User: The target is an oxidized purine nucleoside triphosphate hydrolase from the DPANN group, possibly a single domain of it.

Target sequence: MDRPTKQATLCVICNEDEILLAMKKRGFGVGKYNGFGGKVNPGETIEEAVVRELEEESGLCAKVEDVQKVAELDFYFPYKPEWDQTVHVYLVRKYSGVPHETDEMAFEWFTRDTIPYDRMWDDDKYWLPLVLAGKKVEATFIFKEVQGESRVDYKDIKLKE

Starting design, a 69-residue minibinder: QDSPEEIEGARQEMLAFVKEIAKKAGPLYKAAYKAAVKWIKKAKSVKESIKLAKEFLNDVLNPPSPNSV

A model of the two together, with the target as the first chain:
């Protein structure tokens, strides 16, 4: 099976024992907590897309040399194959600015024990704890649709050096 | 400067528009549709009504990454 051709980014802002997540107040994914990210534009590197999406969505600024790759996730959606994508996951510990809640977005810090996995995409509980524990992850997730929600149907998770 | 009548007219047109989009988009967009309806009903200008409906359409046509905002 060929890997997805669409490339996307995800970054998680970290301070010591906390991470910053955003919750959209409308649009696709409304009510779910997520990191920051999006599609990689033509002509930009993956790291350039990470910092661009972070600033666009949060107002936080980071340098490409300060983002740390921690995971690469292949997502497959048999019920919606146009969503198939590879997500490149980064942790960002060095940044400037402060996010401010808007009509579109709320922001909240979580400790590792308070991360709201039941209000996040279903895969996050399988890989996010590993990267926060200092592991590097390569994974494949195949989703199924259950009553309008996407749930993990198959997973293959590999820890890397 | 929009009159109250112009604003309500735009709300109703945009509510009908997002409803038709949601019918074609299916259940994966149900939560997004409900949120769009809620915000369009509170829109305070013609421009805001249209912006909110366009945002919903764009999410259906060009969905963001499932694991990011």

How does the binder sit?

Advisor: Its second and third helices lie against the target loop carrying Arg26, Gly27 and Phe28. The binder's Leu28 meets a separate patch around the target's Tyr79 and Trp83, while its tail, ending in Val69, reaches the target strand around Gly35. All structures and binding outcomes here come from computation rather than measurement.

User: What happens on mutating the binder's valine 69 to tryptophan?

Advisor: Val69 rests against the target's Ala22, Lys24, Asn34, Phe36, Glu57 and Met105, with a backbone hydrogen bond to Gly35. The mutation is predicted to be tolerated, with no clear gain, so the start remains the incumbent. Tryptophan keeps those neighbours and adds hydrogen bonds to the target's Gly37 and Glu57. The binder's Ser68 loses its hold on Gly37, however, which may cancel the benefit.

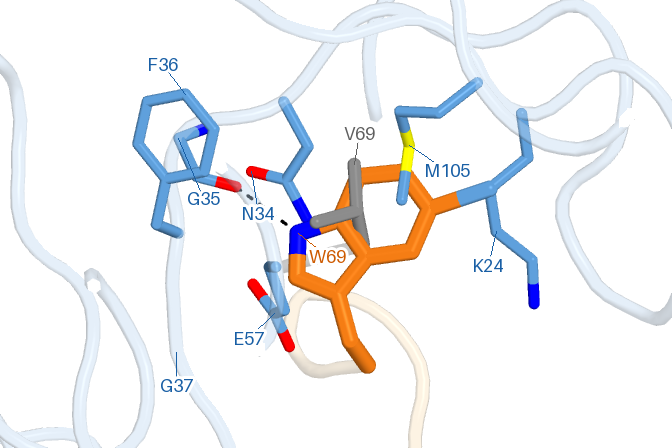
Valine 69 to tryptophan near the target's Gly35, Gly37 and Glu57, with the old side chain gray, the new one orange and target residues blue. Only one of the repeated predictions is pictured each time, with dashes for its possible hydrogen bonds; the text follows the consensus of the predictions, so the two can differ.

User: What about alanine 35 to methionine?

Advisor: Ala35, in the second helix, touches the target's Arg26 and Val30. This variant underperforms in silico. Methionine's placement is too uncertain to describe, though a long side chain may be hard to fit where the helix lies so close to the target.

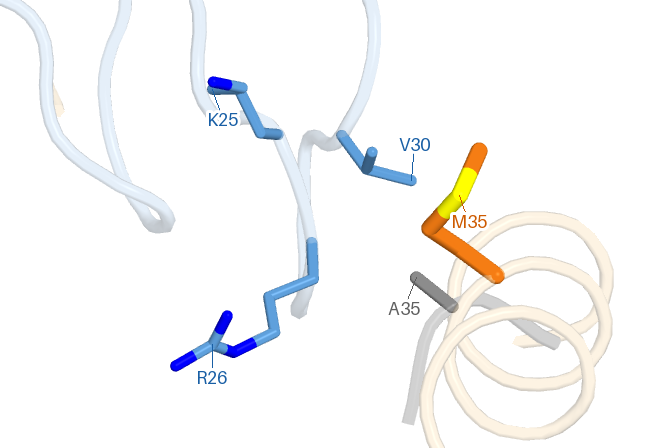
Alanine 35 to methionine, beside the target's Lys25, Arg26 and Val30.

User: And leucine 28 to tryptophan?

Advisor: From a binder loop, Leu28 contacts the target's Tyr79, Lys80, Trp83, Glu145 and Gly148. Predicted binding is weaker. Tryptophan loses Tyr79 while keeping the rest, suggesting that a broad, rigid ring fits this patch less well than branched leucine.

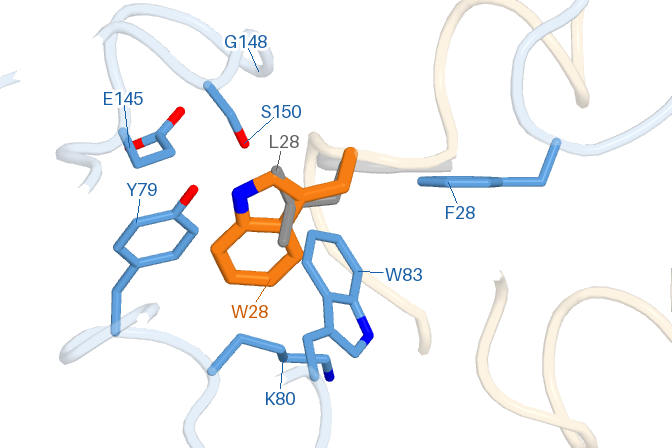
Leucine 28 to tryptophan, among the target's Tyr79, Lys80, Trp83 and Glu145.

User: How does asparagine 67 to glycine fare?

Advisor: Asn67, in the tail, lies against the target's Phe75 and Trp121 and hydrogen-bonds to Asp123. The variant is predicted to bind more tightly and becomes the incumbent. Glycine gives up those contacts but forms a backbone hydrogen bond with the target's Gly35. The binder's Pro66 now reaches Phe75, and its Ser68 backbone bonds to the target's Asn34. Removing a polar amide from aromatic surroundings may let the tail settle better.

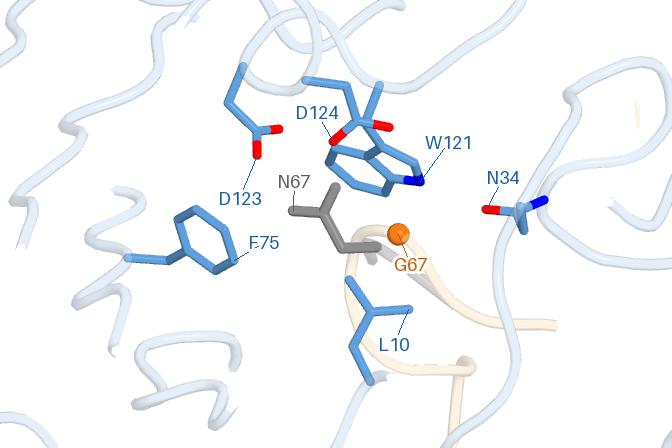
Asparagine 67 to glycine, near the target's Phe75, Trp121 and Asp123.

User: With Gly67 in place, what does leucine 28 to lysine do?

Advisor: In the incumbent, Leu28 touches the target's Tyr79, Trp83, Glu145 and Gly148. The mutation is predicted to be severely damaging. No reliable position emerges for lysine. Despite the nearby glutamate, a charged, flexible side chain is probably a poor substitute for leucine against aromatic rings.

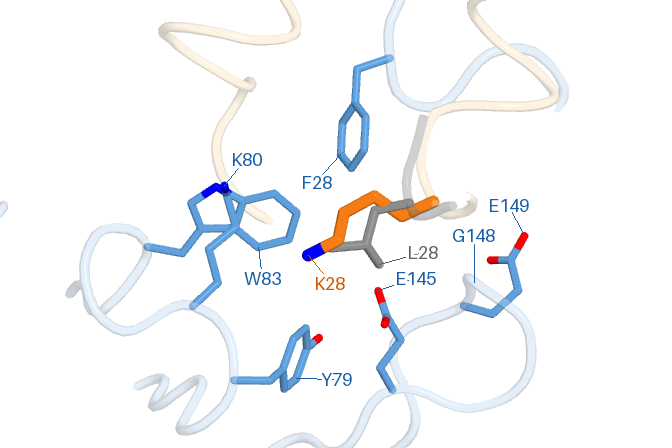
Leucine 28 to lysine, with the target's Tyr79, Trp83 and Glu145.

User: And glutamate 55 to arginine?

Advisor: Glu55, in the third helix, forms a salt bridge with the target's Arg26 but also sits near the like-charged Glu104. This variant is predicted to bind more weakly. Arginine pairs with Glu104 instead, and the binder's Ala35 also loses touch with Arg26. Holding that target arginine seems to matter more than relieving the repulsion.

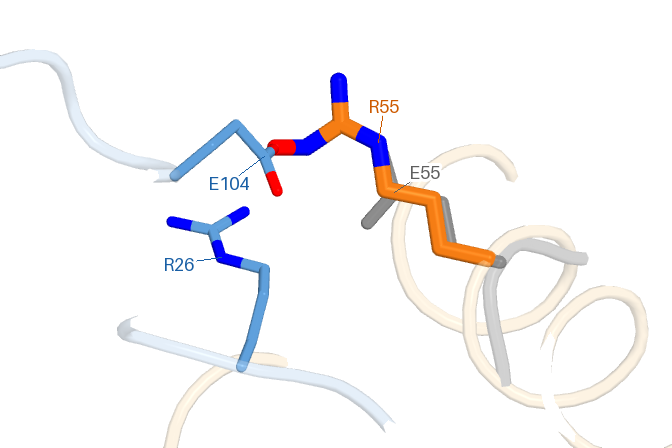
Glutamate 55 to arginine, near the target's Arg26 and Glu104.

User: What comes of leucine 28 to phenylalanine?

Advisor: Leu28 still meets the target's Tyr79, Trp83, Glu145 and Gly148. The swap is predicted to be harmful. Phenylalanine retains them all and adds the target's Glu149, so the contacts alone don't explain the loss. Shape may count here as well as hydrophobicity.

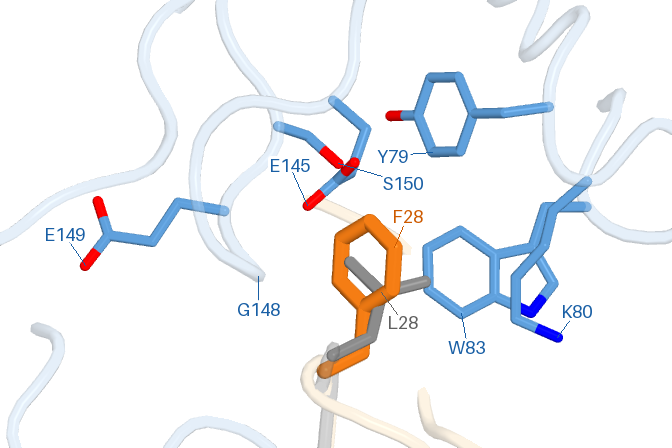
Leucine 28 to phenylalanine, beside the target's Tyr79, Trp83 and Glu149.

User: How about alanine 32 to tyrosine?

Advisor: Ala32, in the second helix, sits against the target's Gly27. The variant underperforms the incumbent in silico. Tyrosine adds the target's Phe28, and contacts with its Trp83 and Gln85 appear elsewhere. But the binder's Ala35 leaves Arg26 and Val30, and its Trp39 loses a hydrogen bond to the target's Lys25 backbone. The ring may wedge the helix away from that loop.

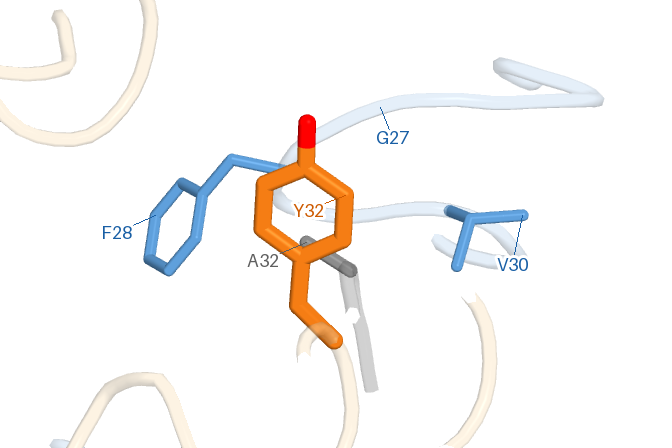
Alanine 32 to tyrosine, with the target's Gly27, Phe28 and Val30.

User: What does serine 68 to glutamine do?

Advisor: Ser68 lies against the target's Phe36 and Gly37, and its backbone bonds to Asn34. Predicted binding weakens. Glutamine trades these for the target's Gly38, while the binder's Pro63 and Pro66 lose contacts too. The longer side chain probably pushes the tail out of position.

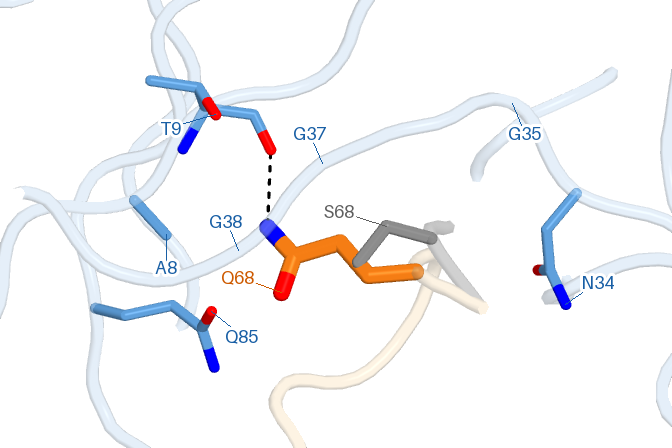
Serine 68 to glutamine, near the target's Asn34, Gly37 and Gly38.

User: And lysine 41 to arginine?

Advisor: Lys41, in the second helix, has no consistent contact with the target. The mutation is predicted to be advantageous, and this variant becomes the incumbent. Arginine makes no lasting contact either, although the binder's Tyr29 now touches the target's Trp83. Any effect is presumably indirect, and the contacts leave its cause unclear.

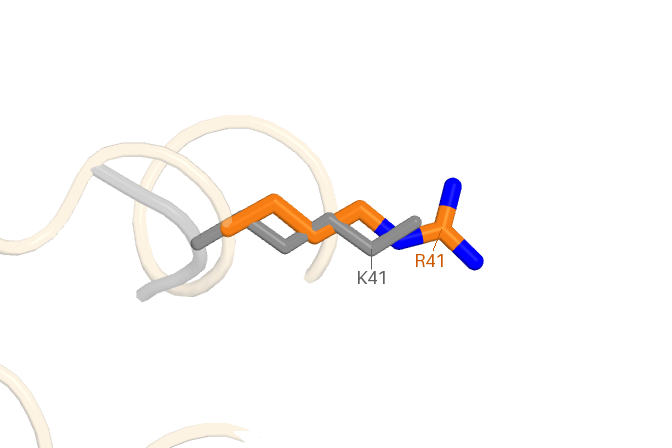
Lysine 41 to arginine, with no target residue close enough to be drawn.

User: Carrying Gly67 and Arg41, what about leucine 28 to tyrosine?

Advisor: Leu28 again adjoins the target's Tyr79, Trp83, Glu145 and Gly148. Predicted binding is much weaker. Tyrosine keeps those neighbours and reaches the target's Ser150, so lost contacts are not the explanation. As with the other rings, its shape may fit poorly, and its polar hydroxyl could add to the cost.

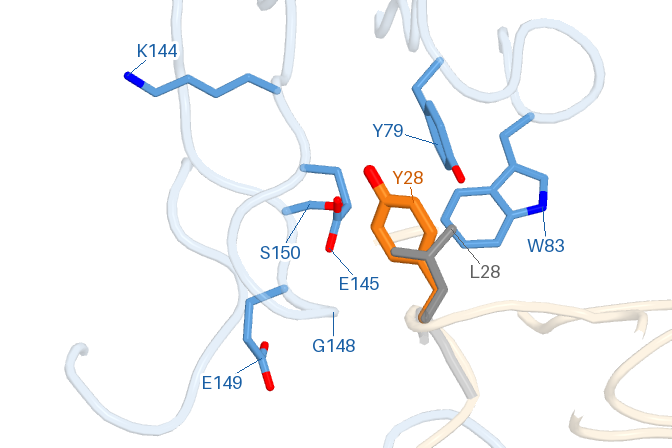
Leucine 28 to tyrosine, among the target's Tyr79, Trp83 and Ser150.

User: How does glycine 67 to leucine compare?

Advisor: Gly67 makes a backbone hydrogen bond with the target's Gly35. The mutation is predicted to be harmless but no improvement, so glycine stays. Leucine's backbone bonds to the target's Asn34 instead, and its side chain nestles among Phe75, Phe77, Gln85, Val87 and Trp121. Losses elsewhere, including a salt bridge from the binder's Asp59 to the target's Lys24, may offset that packing. There seems to be room here, so asparagine's drawback was more likely polarity than size.

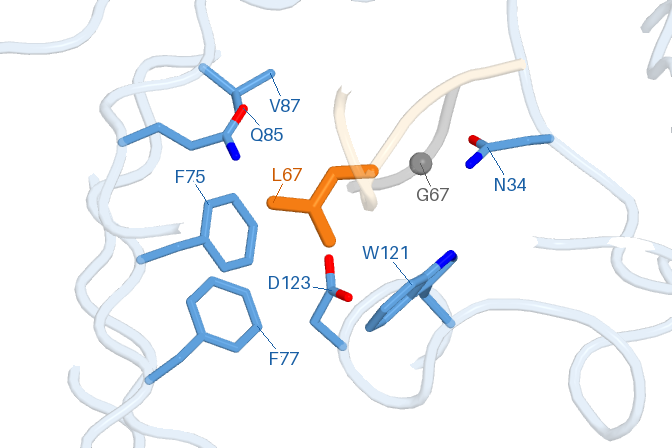
Glycine 67 to leucine, with the target's Phe75, Phe77, Val87 and Trp121.

User: And leucine 52 to tyrosine?

Advisor: Leu52, in the third helix, leans on the target's Arg26. Predicted binding is essentially unchanged, and the incumbent stands. Tyrosine leans on the same arginine, suggesting that either side chain can cover it adequately.

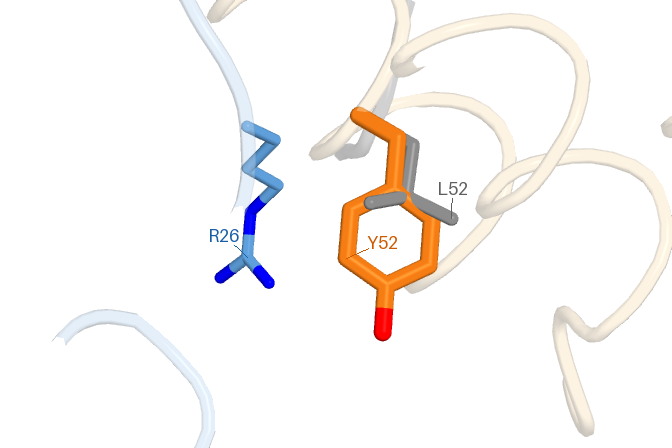
Leucine 52 to tyrosine, beside the target's Arg26.

User: What happens with aspartate 59 to glutamate?

Advisor: Asp59, also in the third helix, forms a salt bridge with the target's Lys24, touches Gly27 and Phe28, and hydrogen-bonds to the Phe28 backbone. This variant is predicted to bind more weakly. Glutamate preserves all of these, so the contacts offer no explanation. Its longer, more flexible side chain may be costlier to hold in place.

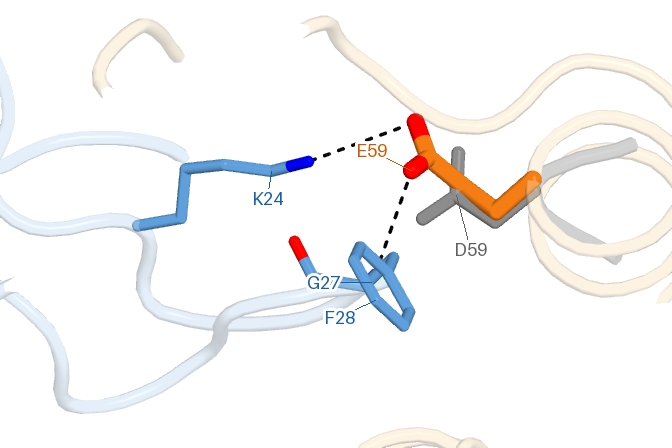
Aspartate 59 to glutamate, near the target's Lys24, Gly27 and Phe28.

User: How about serine 68 to alanine?

Advisor: In the incumbent, Ser68 touches the target's Phe36 and Gly37. The variant outperforms it in silico and takes its place. Alanine keeps only Gly37, and the salt bridge to the target's Lys24 disappears, but the binder's Pro64 gains contact with the target's Trp83 and a backbone hydrogen bond to Gln85. Taken with the glutamine result, this suggests that a small, nonpolar side chain helps seat the tail.

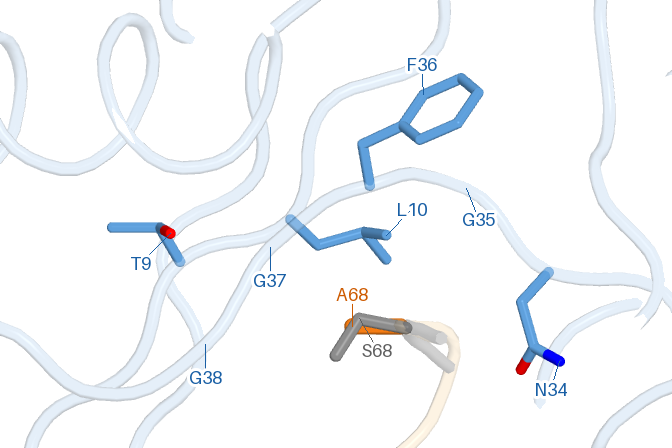
Serine 68 to alanine, beside the target's Phe36 and Gly37.

User: With Ala68 added, what does serine 65 to asparagine do?

Advisor: Ser65, in the tail, hydrogen-bonds to the target's Gln85. The mutation is predicted to be highly damaging. Asparagine touches the target's Ala8 and Gln85 but loses that bond, and the binder's Pro64 lets go of Trp83 and Gln85. The salt bridge from the binder's Lys51 to the target's Glu104 also goes. Serine's short hydroxyl probably anchors the tail in a way the larger amide cannot.

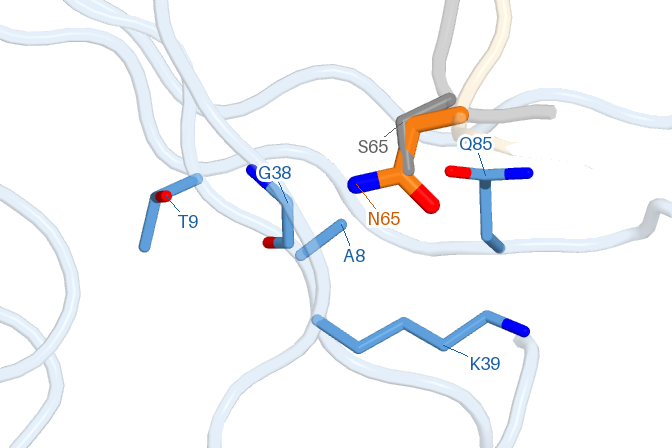
Serine 65 to asparagine, near the target's Ala8 and Gln85.

User: Which design comes out best overall, and what does this target want?

Advisor: The best combines asparagine 67 to glycine, lysine 41 to arginine and serine 68 to alanine. It is predicted to bind much more tightly than the start, with a confidently modelled interface.

Final sequence: QDSPEEIEGARQEMLAFVKEIAKKAGPLYKAAYKAAVKWIRKAKSVKESIKLAKEFLNDVLNPPSPGAV

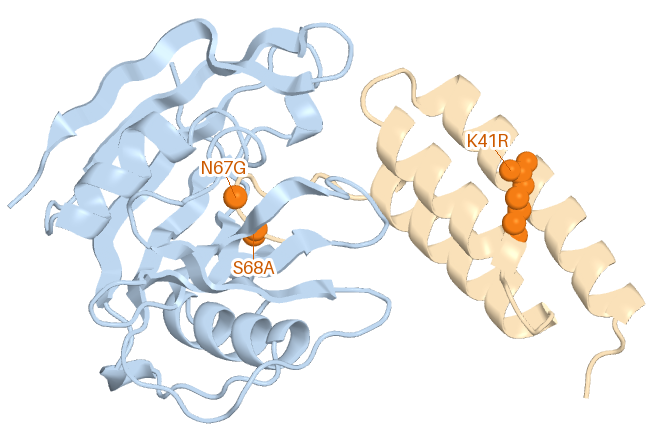
The whole final complex, with the target pale blue, the binder pale orange and the side chains that differ from the start as orange spheres.

The predictions favor a close-fitting tail. Binder position 65 prefers serine to asparagine for bonding to the target's Gln85, while the binder's Pro64 and Pro66 rest on aromatic rings. Position 67 does better with glycine or leucine than with asparagine, and 68 favors alanine over polar or longer residues. Position 69 accepts valine or tryptophan, either one bonding to the target's Gly35.

Along the binder's helices, the predictions favor alanine at 32 and 35, close to the target's Gly27 and Arg26. They also favor glutamate at 55 to pair with that arginine, leucine or tyrosine at 52 to cover it, and aspartate at 59 for the target's Phe28 backbone. Arginine at 41 is preferred for unclear reasons.

At binder position 28, the predictions favor leucine against the target's Tyr79 and Trp83. They argue against rings or lysine there, bulk at 32 or 35, charge reversal at 55, and longer side chains at 59, 65 or 68.